The target is an NYN domain-containing protein from the Terrabacteria group.

Target sequence: MPRYNNFAFIDSQNLNLAIRDQGWMLDFARFRIYLRDKYSIQQAFLFIGYVPENHSLYTNLQKQGYIVVFKPTLQLPAGRVKGNVDAELVLHTMIEYPNYDKALIVTGDGDFYCLVEYLIKEDKLLHLMIPQ

Starting minibinder sequence: EKYDDVYFEIISTPELIKELRDALKERFGKSKADVVAVPMGIDSEGKEHVLIIIRKKFAEEAKELLKEYGEVIEE

In silico complex, binder last:
Amino acid sequence: MPRYNNFAFIDSQNLNLAIRDQGWMLDFARFRIYLRDKYSIQQAFLFIGYVPENHSLYTNLQKQGYIVVFKPTLQLPAGRVKGNVDAELVLHTMIEYPNYDKALIVTGDGDFYCLVEYLIKEDKLLHLMIPQ
Amino acid sequence: EKYDDVYFEIISTPELIKELRDALKERFGKSKADVVAVPMGIDSEGKEHVLIIIRKKFAEEAKELLKEYGEVIEE
């Protein structure tokens, strides 16, 4: 019996911002089921900023079927945002590389260009979603 | 499995997508649990792609509404 062993790596900040611009909150539980139904996602890594007051949010995300990975918040002097590679997303996509057939990547822009090119070259990119 | 969802993708201009979201909210959306809209990006022609997740019991009604606003792809 063939097994579909695809993983998702999701930058929640950009996804959540795109939904909030429409006055809606993303339903992460229904999105997780969509990823299973459409893309056979067996493991979904969700990269989210750590805010100590949000314990219940993180617990609920885990109950909904996400592996929650906390990313640090970086702020440069004078309010500038430094260059935009999300190290935690890239690192975990490569750490898990032997464990998945293909990866689905959810990112807000093309700052992950090197990762995406590598996955395409290796025939390990399932899909790229760029919520804006 | 708590949800009995179906999935659509709609492709349209940003202006029509804004109108669609208001229409979806009015028609289905006294509760956010009934419709989920996930923006998927803007293509090279300037068209916005939006994933729509909706309960199966509303699928036919939603499909008819979506067709008024753009190209609909069933998933």
């Amino acid at each position: 019996m063939p097994r579909y062993n695809n993983f998702a790596f999701i930058d929640s900040q950009n996804l959540n911002l795109a939904i909030r611009d429409q006055g809606w909150m993303l339903d992460f539980a229904r999105f997780r089921i969509y990823l299973r139904d459409k893309y056979s996602i067996q493991q979904a890594f969700l990269f989210i900023g750590y805010v100590p007051e949000n314990h219940s949010l993180y617990t609920n995300l885990q109950k909904q079927g996400y592996i929650v990975v906390f990313k640090p918040t970086l702020q440069l002097p004078a309010g500038r945002v430094k260059g935009n590679v999300d190290a935690e997303l890239v690192l975990h996509t490569m750490i898990e590389y032997p464990n998945y057939d293909k990866a689905l990547i959810v990112t807000g822009d093309g700052d992950f260009y090197c990762l995406v090119e590598y996955l395409i070259k290796e025939d390990k990119l399932l899909h790229l979603m760029i919520p804006q | 499995e708590k949800y009995d969802d179906v999935y659509f993708e709609i492709i349209s201009t940003p202006e029509l997508i804004k109108e669609l979201r208001d229409a979806l909210k009015e028609r289905f959306g006294k509760s956010k649990a009934d419709v989920v809209a996930v923006p998927m990006g803007i293509d090279s022609e300037g068209k916005e792609h939006v994933l729509i997740i909706i309960r199966k019991k509303f699928a036919e009604e939603a499909k008819e509404l979506l067709k008024e606003y753009g190209e609909v792809i069933e998933e």

All structures and binding effects described here were predicted by computation, not measured in experiments.

## Round 1: E48Y

The binder mutation E48Y was predicted to impair binding severely. Glu48, in the binder's third strand, had no consistent target contact, yet tyrosine left the complex without a reliable pose. The contacts did not explain this loss, and the starting sequence remained the working design.

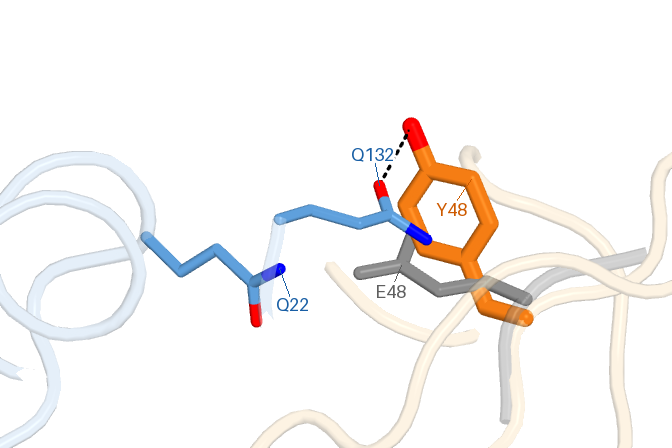
E48Y, with the old side chain gray, the new one orange, and target Gln22 and Gln132 blue. Dashes in these pictures mark polar contacts in a single prediction; the text follows the consensus of the predictions, so the two can differ.

## Round 2: M40F

M40F was disfavored by the calculation and dropped. Met40, in the binder's second strand, had rested against target Met129; with phenylalanine, the binder could not be placed confidently. A rigid ring may fit poorly where flexible methionine can adapt.

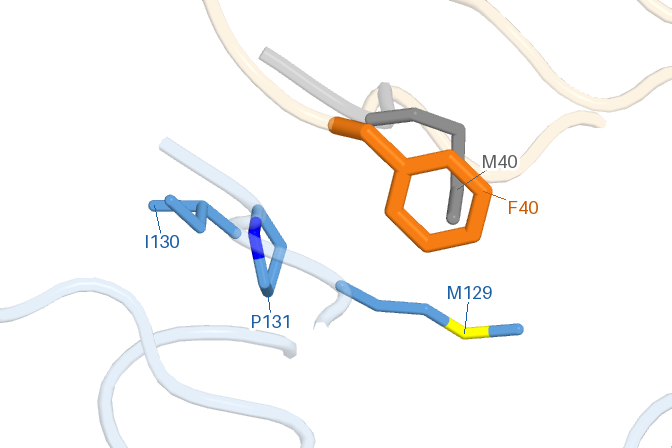
M40F with target Met129, Ile130 and Pro131.

## Round 3: A33W and G41V

Together, A33W and G41V came out behind in the prediction and were discarded. Both binder positions had made backbone hydrogen bonds, loop residue Ala33 to target Arg30 and strand residue Gly41 to target Ile130. No dependable pose emerged, perhaps because added bulk at either site kept the partners apart.

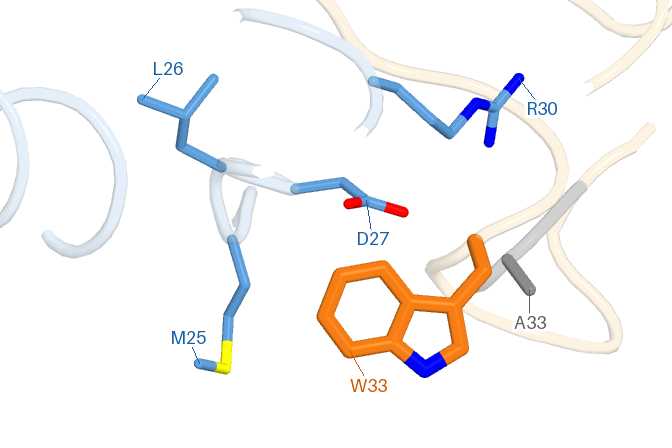
A33W with target Met25, Leu26, Asp27 and Arg30.

## Round 4: V38Y

V38Y left predicted binding about the same and was not kept. In the binder's second strand, valine had only grazed target Leu15 and Leu26, whereas tyrosine packed against target Leu26 and Phe31. The site apparently had room for a ring without rewarding it.

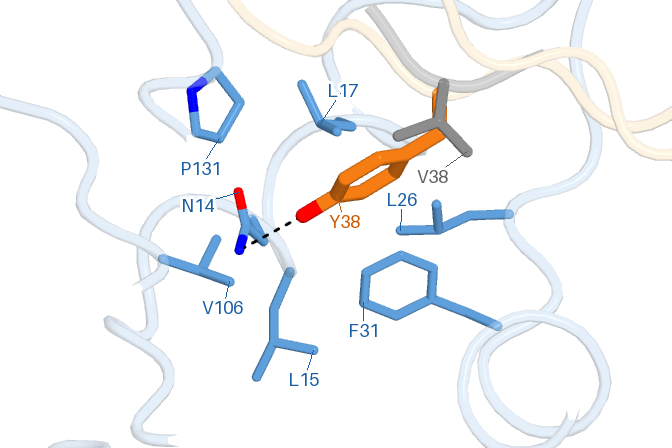
V38Y among target residues including Leu15, Leu26 and Phe31.

## Round 5: R55H

The calculation was indifferent to R55H, so the working design stood. Arg55, in the binder's third strand, had put a positive charge near target Arg30, which histidine merely brushed. Removing the like charge brought no clear benefit, even with new packing elsewhere on target Trp24 and Ala29.

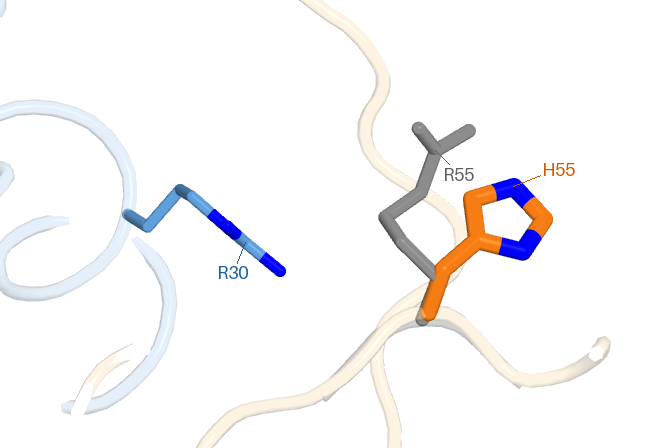
R55H beside target Arg30.

## Round 6: V35A and R55Y

Combining V35A with R55Y made little predicted difference, and neither was retained. Binder Tyr55 lay against target Arg30, while loop position 35 remained marginal to the interface. Packing gained on target Trp24 and Ala29 may have been offset by loss of binder Glu1's salt bridge to target Arg36.

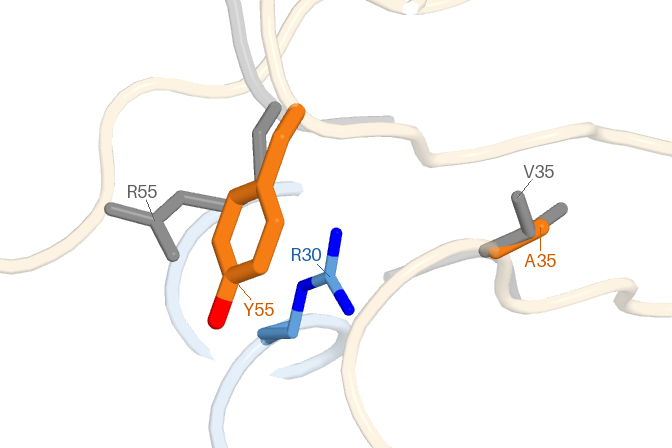
R55Y and V35A with target Arg30.

## Round 7: V36N

The V36N variant was predicted to bind much more tightly and became the working design. Val36, in the binder's second strand, had pressed against the target's charged Asp27 and Arg30. Asparagine instead packed on target Met25 and Leu26 and hydrogen-bonded to the Asp27 backbone, which valine's side chain cannot do.

Satisfying that backbone probably helped seat the surrounding surface. Binder Arg21 gained a hydrogen bond to the backbone of target Gln22, while binder Leu24 and Pro39 settled against target Trp24 and Gln22, respectively.

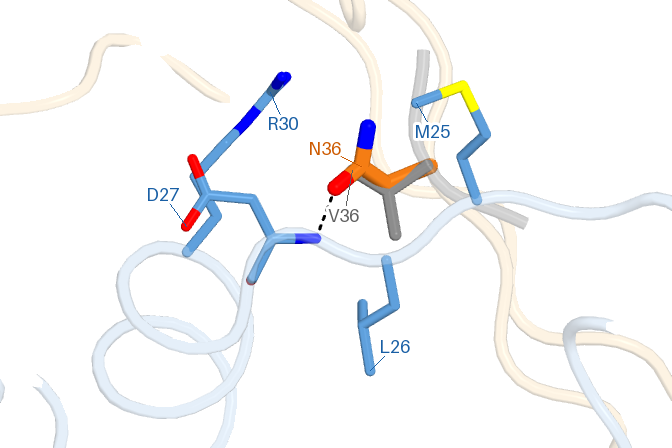
V36N with target Met25, Leu26, Asp27 and Arg30.

## Round 8: P39V and M40Q

P39V with M40Q was predicted to destabilize the complex greatly and was rejected. In the binder's second strand, Pro39 had nestled among target Ala18, Ile19, Gln22, Trp24 and Pro131. Binder Met40 had contacted target His127 and Met129 and paired backbones with Ile130. The variant lacked a reliable pose, possibly through losing proline's shape, methionine's hydrophobicity, or both.

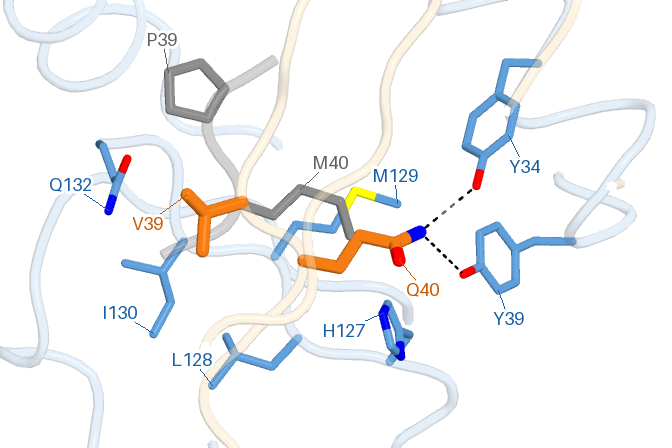
P39V and M40Q with target residues including His127, Met129 and Ile130.

## Round 9: R21L and N36D

The calculation strongly disfavored R21L with N36D, and both were dropped. In the binder's first helix, Leu21 still touched target Gln22 and Trp24 but lost arginine's hydrogen bond. Binder Asp36 traded its bond to the target Asp27 backbone for a salt bridge with Arg30, and sat near Asp27's like charge. Backbone pairing between binder Ala37 and target Met25 also disappeared. A neutral amide may suit position 36 better, though neither mutation was tested alone.

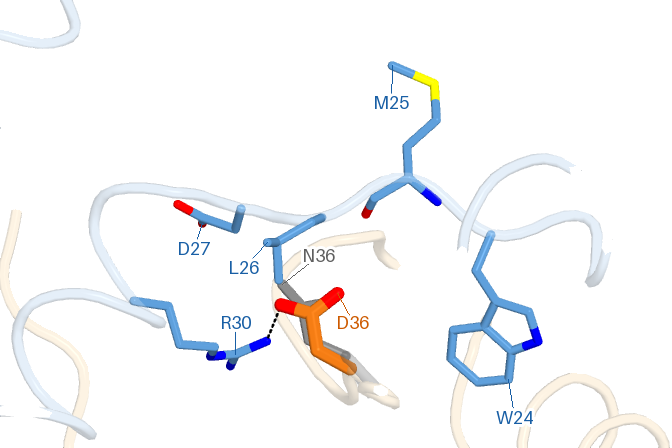
N36D with target residues including Leu26, Asp27 and Arg30.

## Round 10: L24Y and I52K

L24Y plus I52K came out far behind in the prediction and was set aside. Binder Leu24, in the first helix, had packed against target Trp24, which third-strand Ile52 lightly touched. No trustworthy pose remained. Extra bulk or a partly buried charge near the tryptophan could have been responsible.

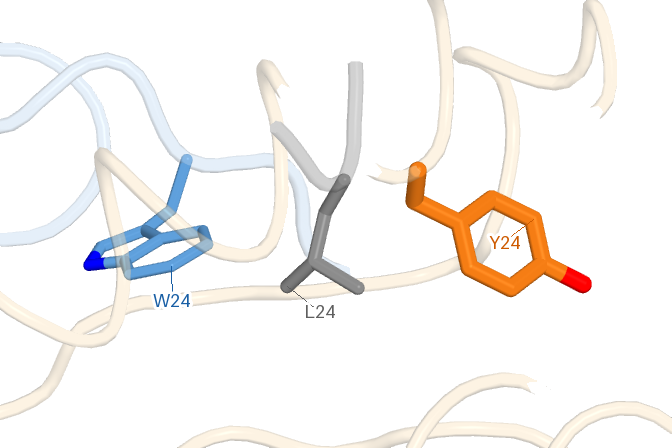
L24Y beside target Trp24, with the variant laid onto the earlier design's pose.

## Round 11: R21L and K25T

With R21L and K25T, the binder was predicted to bind far more weakly, so the working design stayed. Its Arg21 had engaged target Gln22, Gly23 and Trp24, while Lys25, a helical turn away, only skimmed Gly23. The variant could not be positioned confidently. R21L featured in both this loss and round 9, suggesting, without proving, that arginine mattered.

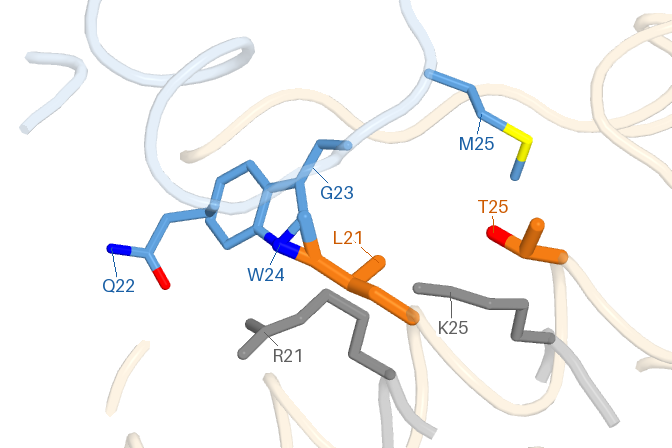
R21L and K25T with target Gln22, Gly23, Trp24 and Met25.

## Round 12: R55L and F58Y

R55L and F58Y together were predicted to improve binding and entered the working design. Binder Leu55 made only glancing contact with target Arg30, as arginine had by then, and position 58 in the second helix had no steady target contact before or after. Binder Ile53 gained packing on target Arg30, hinting at an indirect effect that could belong to either mutation.

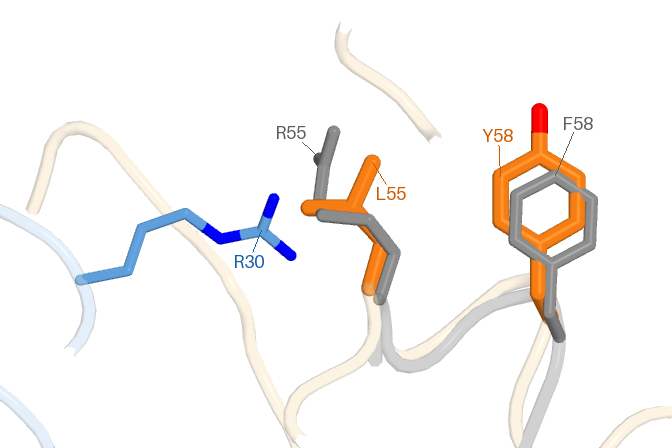
R55L and F58Y with target Arg30.

## Round 13: V50Q and E75K

V50Q with E75K was heavily disfavored by the calculation and discarded. Polar glutamine in the binder's third strand lost Val50's packing on target Trp24. At the binder's C-terminus, lysine replaced a salt bridge to target Lys38 with neighboring positive charges. Either change could have been costly, and the binder also lost polar contacts to target Gln22 and Arg36.

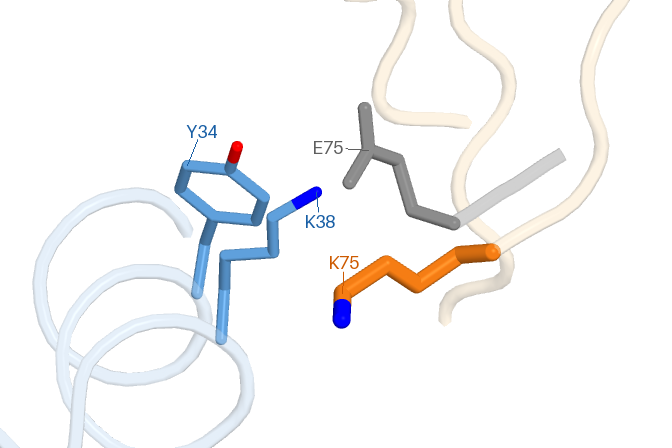
E75K with target Tyr34 and Lys38.

## Round 14: K25R

K25R came out level in the prediction and was not adopted. At this stage binder Lys25 hydrogen-bonded to the backbone of target Gly23, and arginine, another long, positive donor, did likewise. Binder Glu1 lost its salt bridge to target Arg36 without evident cost.

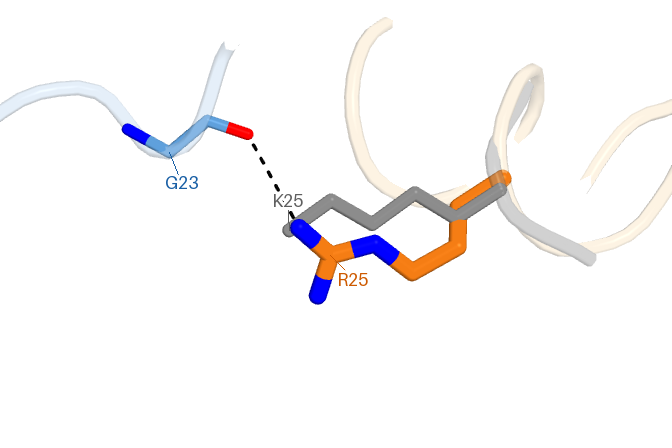
K25R beside target Gly23.

## Round 15: K25Y and A33E

The pair K25Y and A33E was predicted to stabilize the complex and was carried forward. Binder Tyr25 kept the hydrogen bond to target Gly23 and added packing on Trp24 and Met25, as a ring bearing a hydroxyl can. In the binder's nearby loop, Glu33 made a backbone hydrogen bond to target Arg30, and Lys32 gained contact with target Met25 and Leu26. Either mutation, or both, could explain the gain.

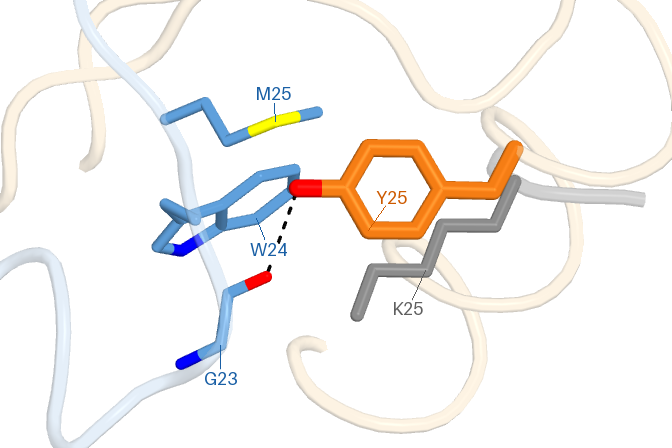
K25Y with target Gly23, Trp24 and Met25.

## Round 16: I17V and I52Y

I17V with I52Y was predicted to impair binding sharply, and neither was kept. Binder Ile52 had packed against target Trp24, which Ile17 in the binder's first helix just reached. Neither replacement held a steady target contact, and binder Arg21 lost its hydrogen bond to target Gln22. As in round 10, the fit around the tryptophan may have been disturbed.

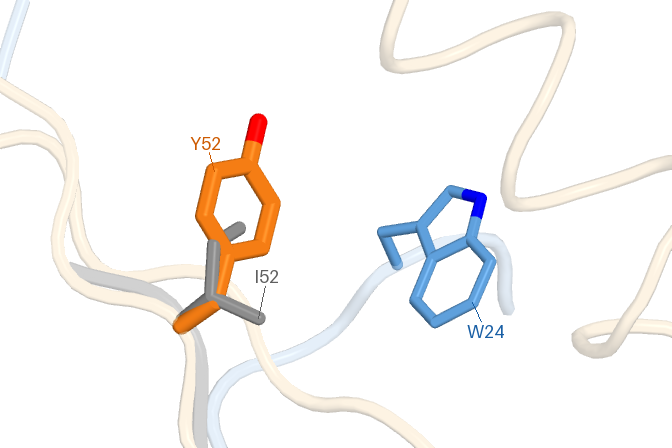
I52Y with target Trp24.

## Round 17: D5Y

D5Y fell far behind in the prediction and was rejected. Asp5, in the binder's first strand, had formed a salt bridge with target Arg30. Tyrosine offered that arginine packing and a hydrogen bond but no charge, and binder Glu1 and Tyr3 lost contacts. Charge pairing, small size or both probably mattered here.

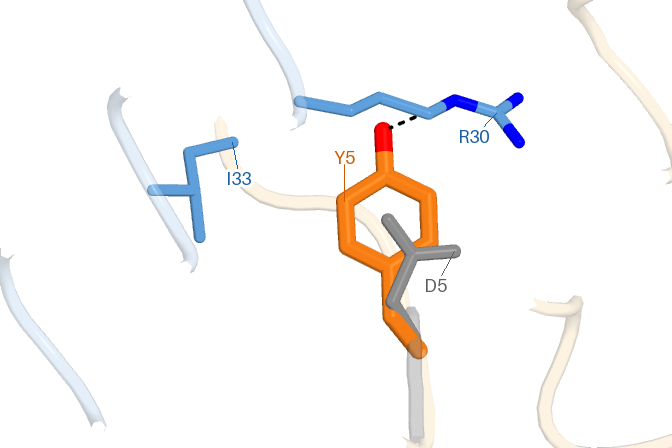
D5Y with target Arg30 and Ile33.

## What the target wants from a binder

The best design came from round 15. It carried K25Y, A33E, V36N, R55L and F58Y, had a confidently modelled interface, and was predicted to bind much more tightly than the start.

Final sequence: EKYDDVYFEIISTPELIKELRDALYERFGKSKEDVNAVPMGIDSEGKEHVLIIILKKYAEEAKELLKEYGEVIEE

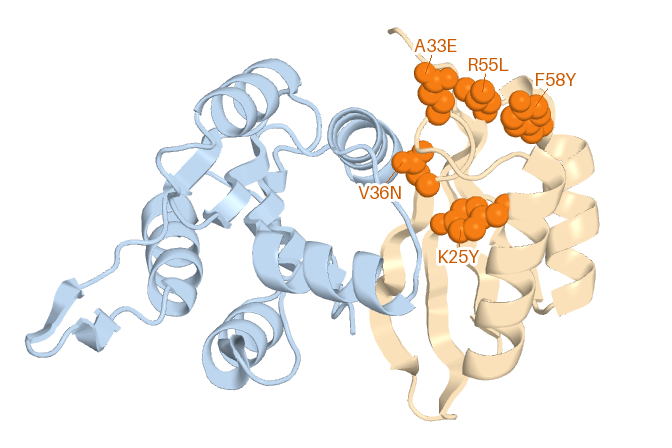
The final complex, with the target pale blue, the binder pale orange and side chains that differ from the start as orange spheres.

The predictions favored side chains that hydrogen-bond to the target's backbone between Gln22 and Asp27. Neutral Asn36 on the binder gave the clearest evidence, with Arg21 and Tyr25 supported only by paired mutations. The binder's second strand added backbone pairing through Ala37 and Met40.

Around target Trp24, the favored binder placed compact hydrophobic residues: Leu24, Pro39, Val50 and Ile52. Beside target Met129, flexible Met40 was preferred to phenylalanine. Acidic Asp5 on the binder suited target Arg30, and Glu75 probably suited target Lys38. Binder Leu55 and Tyr58 helped as a pair, for unclear reasons.

The calculations argued against aromatic replacements at binder positions 5, 40 and 48. Less directly, paired mutations warned against like charges near target Asp27 or Lys38, and against bulky or polar substitutes for the hydrophobic residues around target Trp24. Extra contacts alone did not guarantee better predicted binding.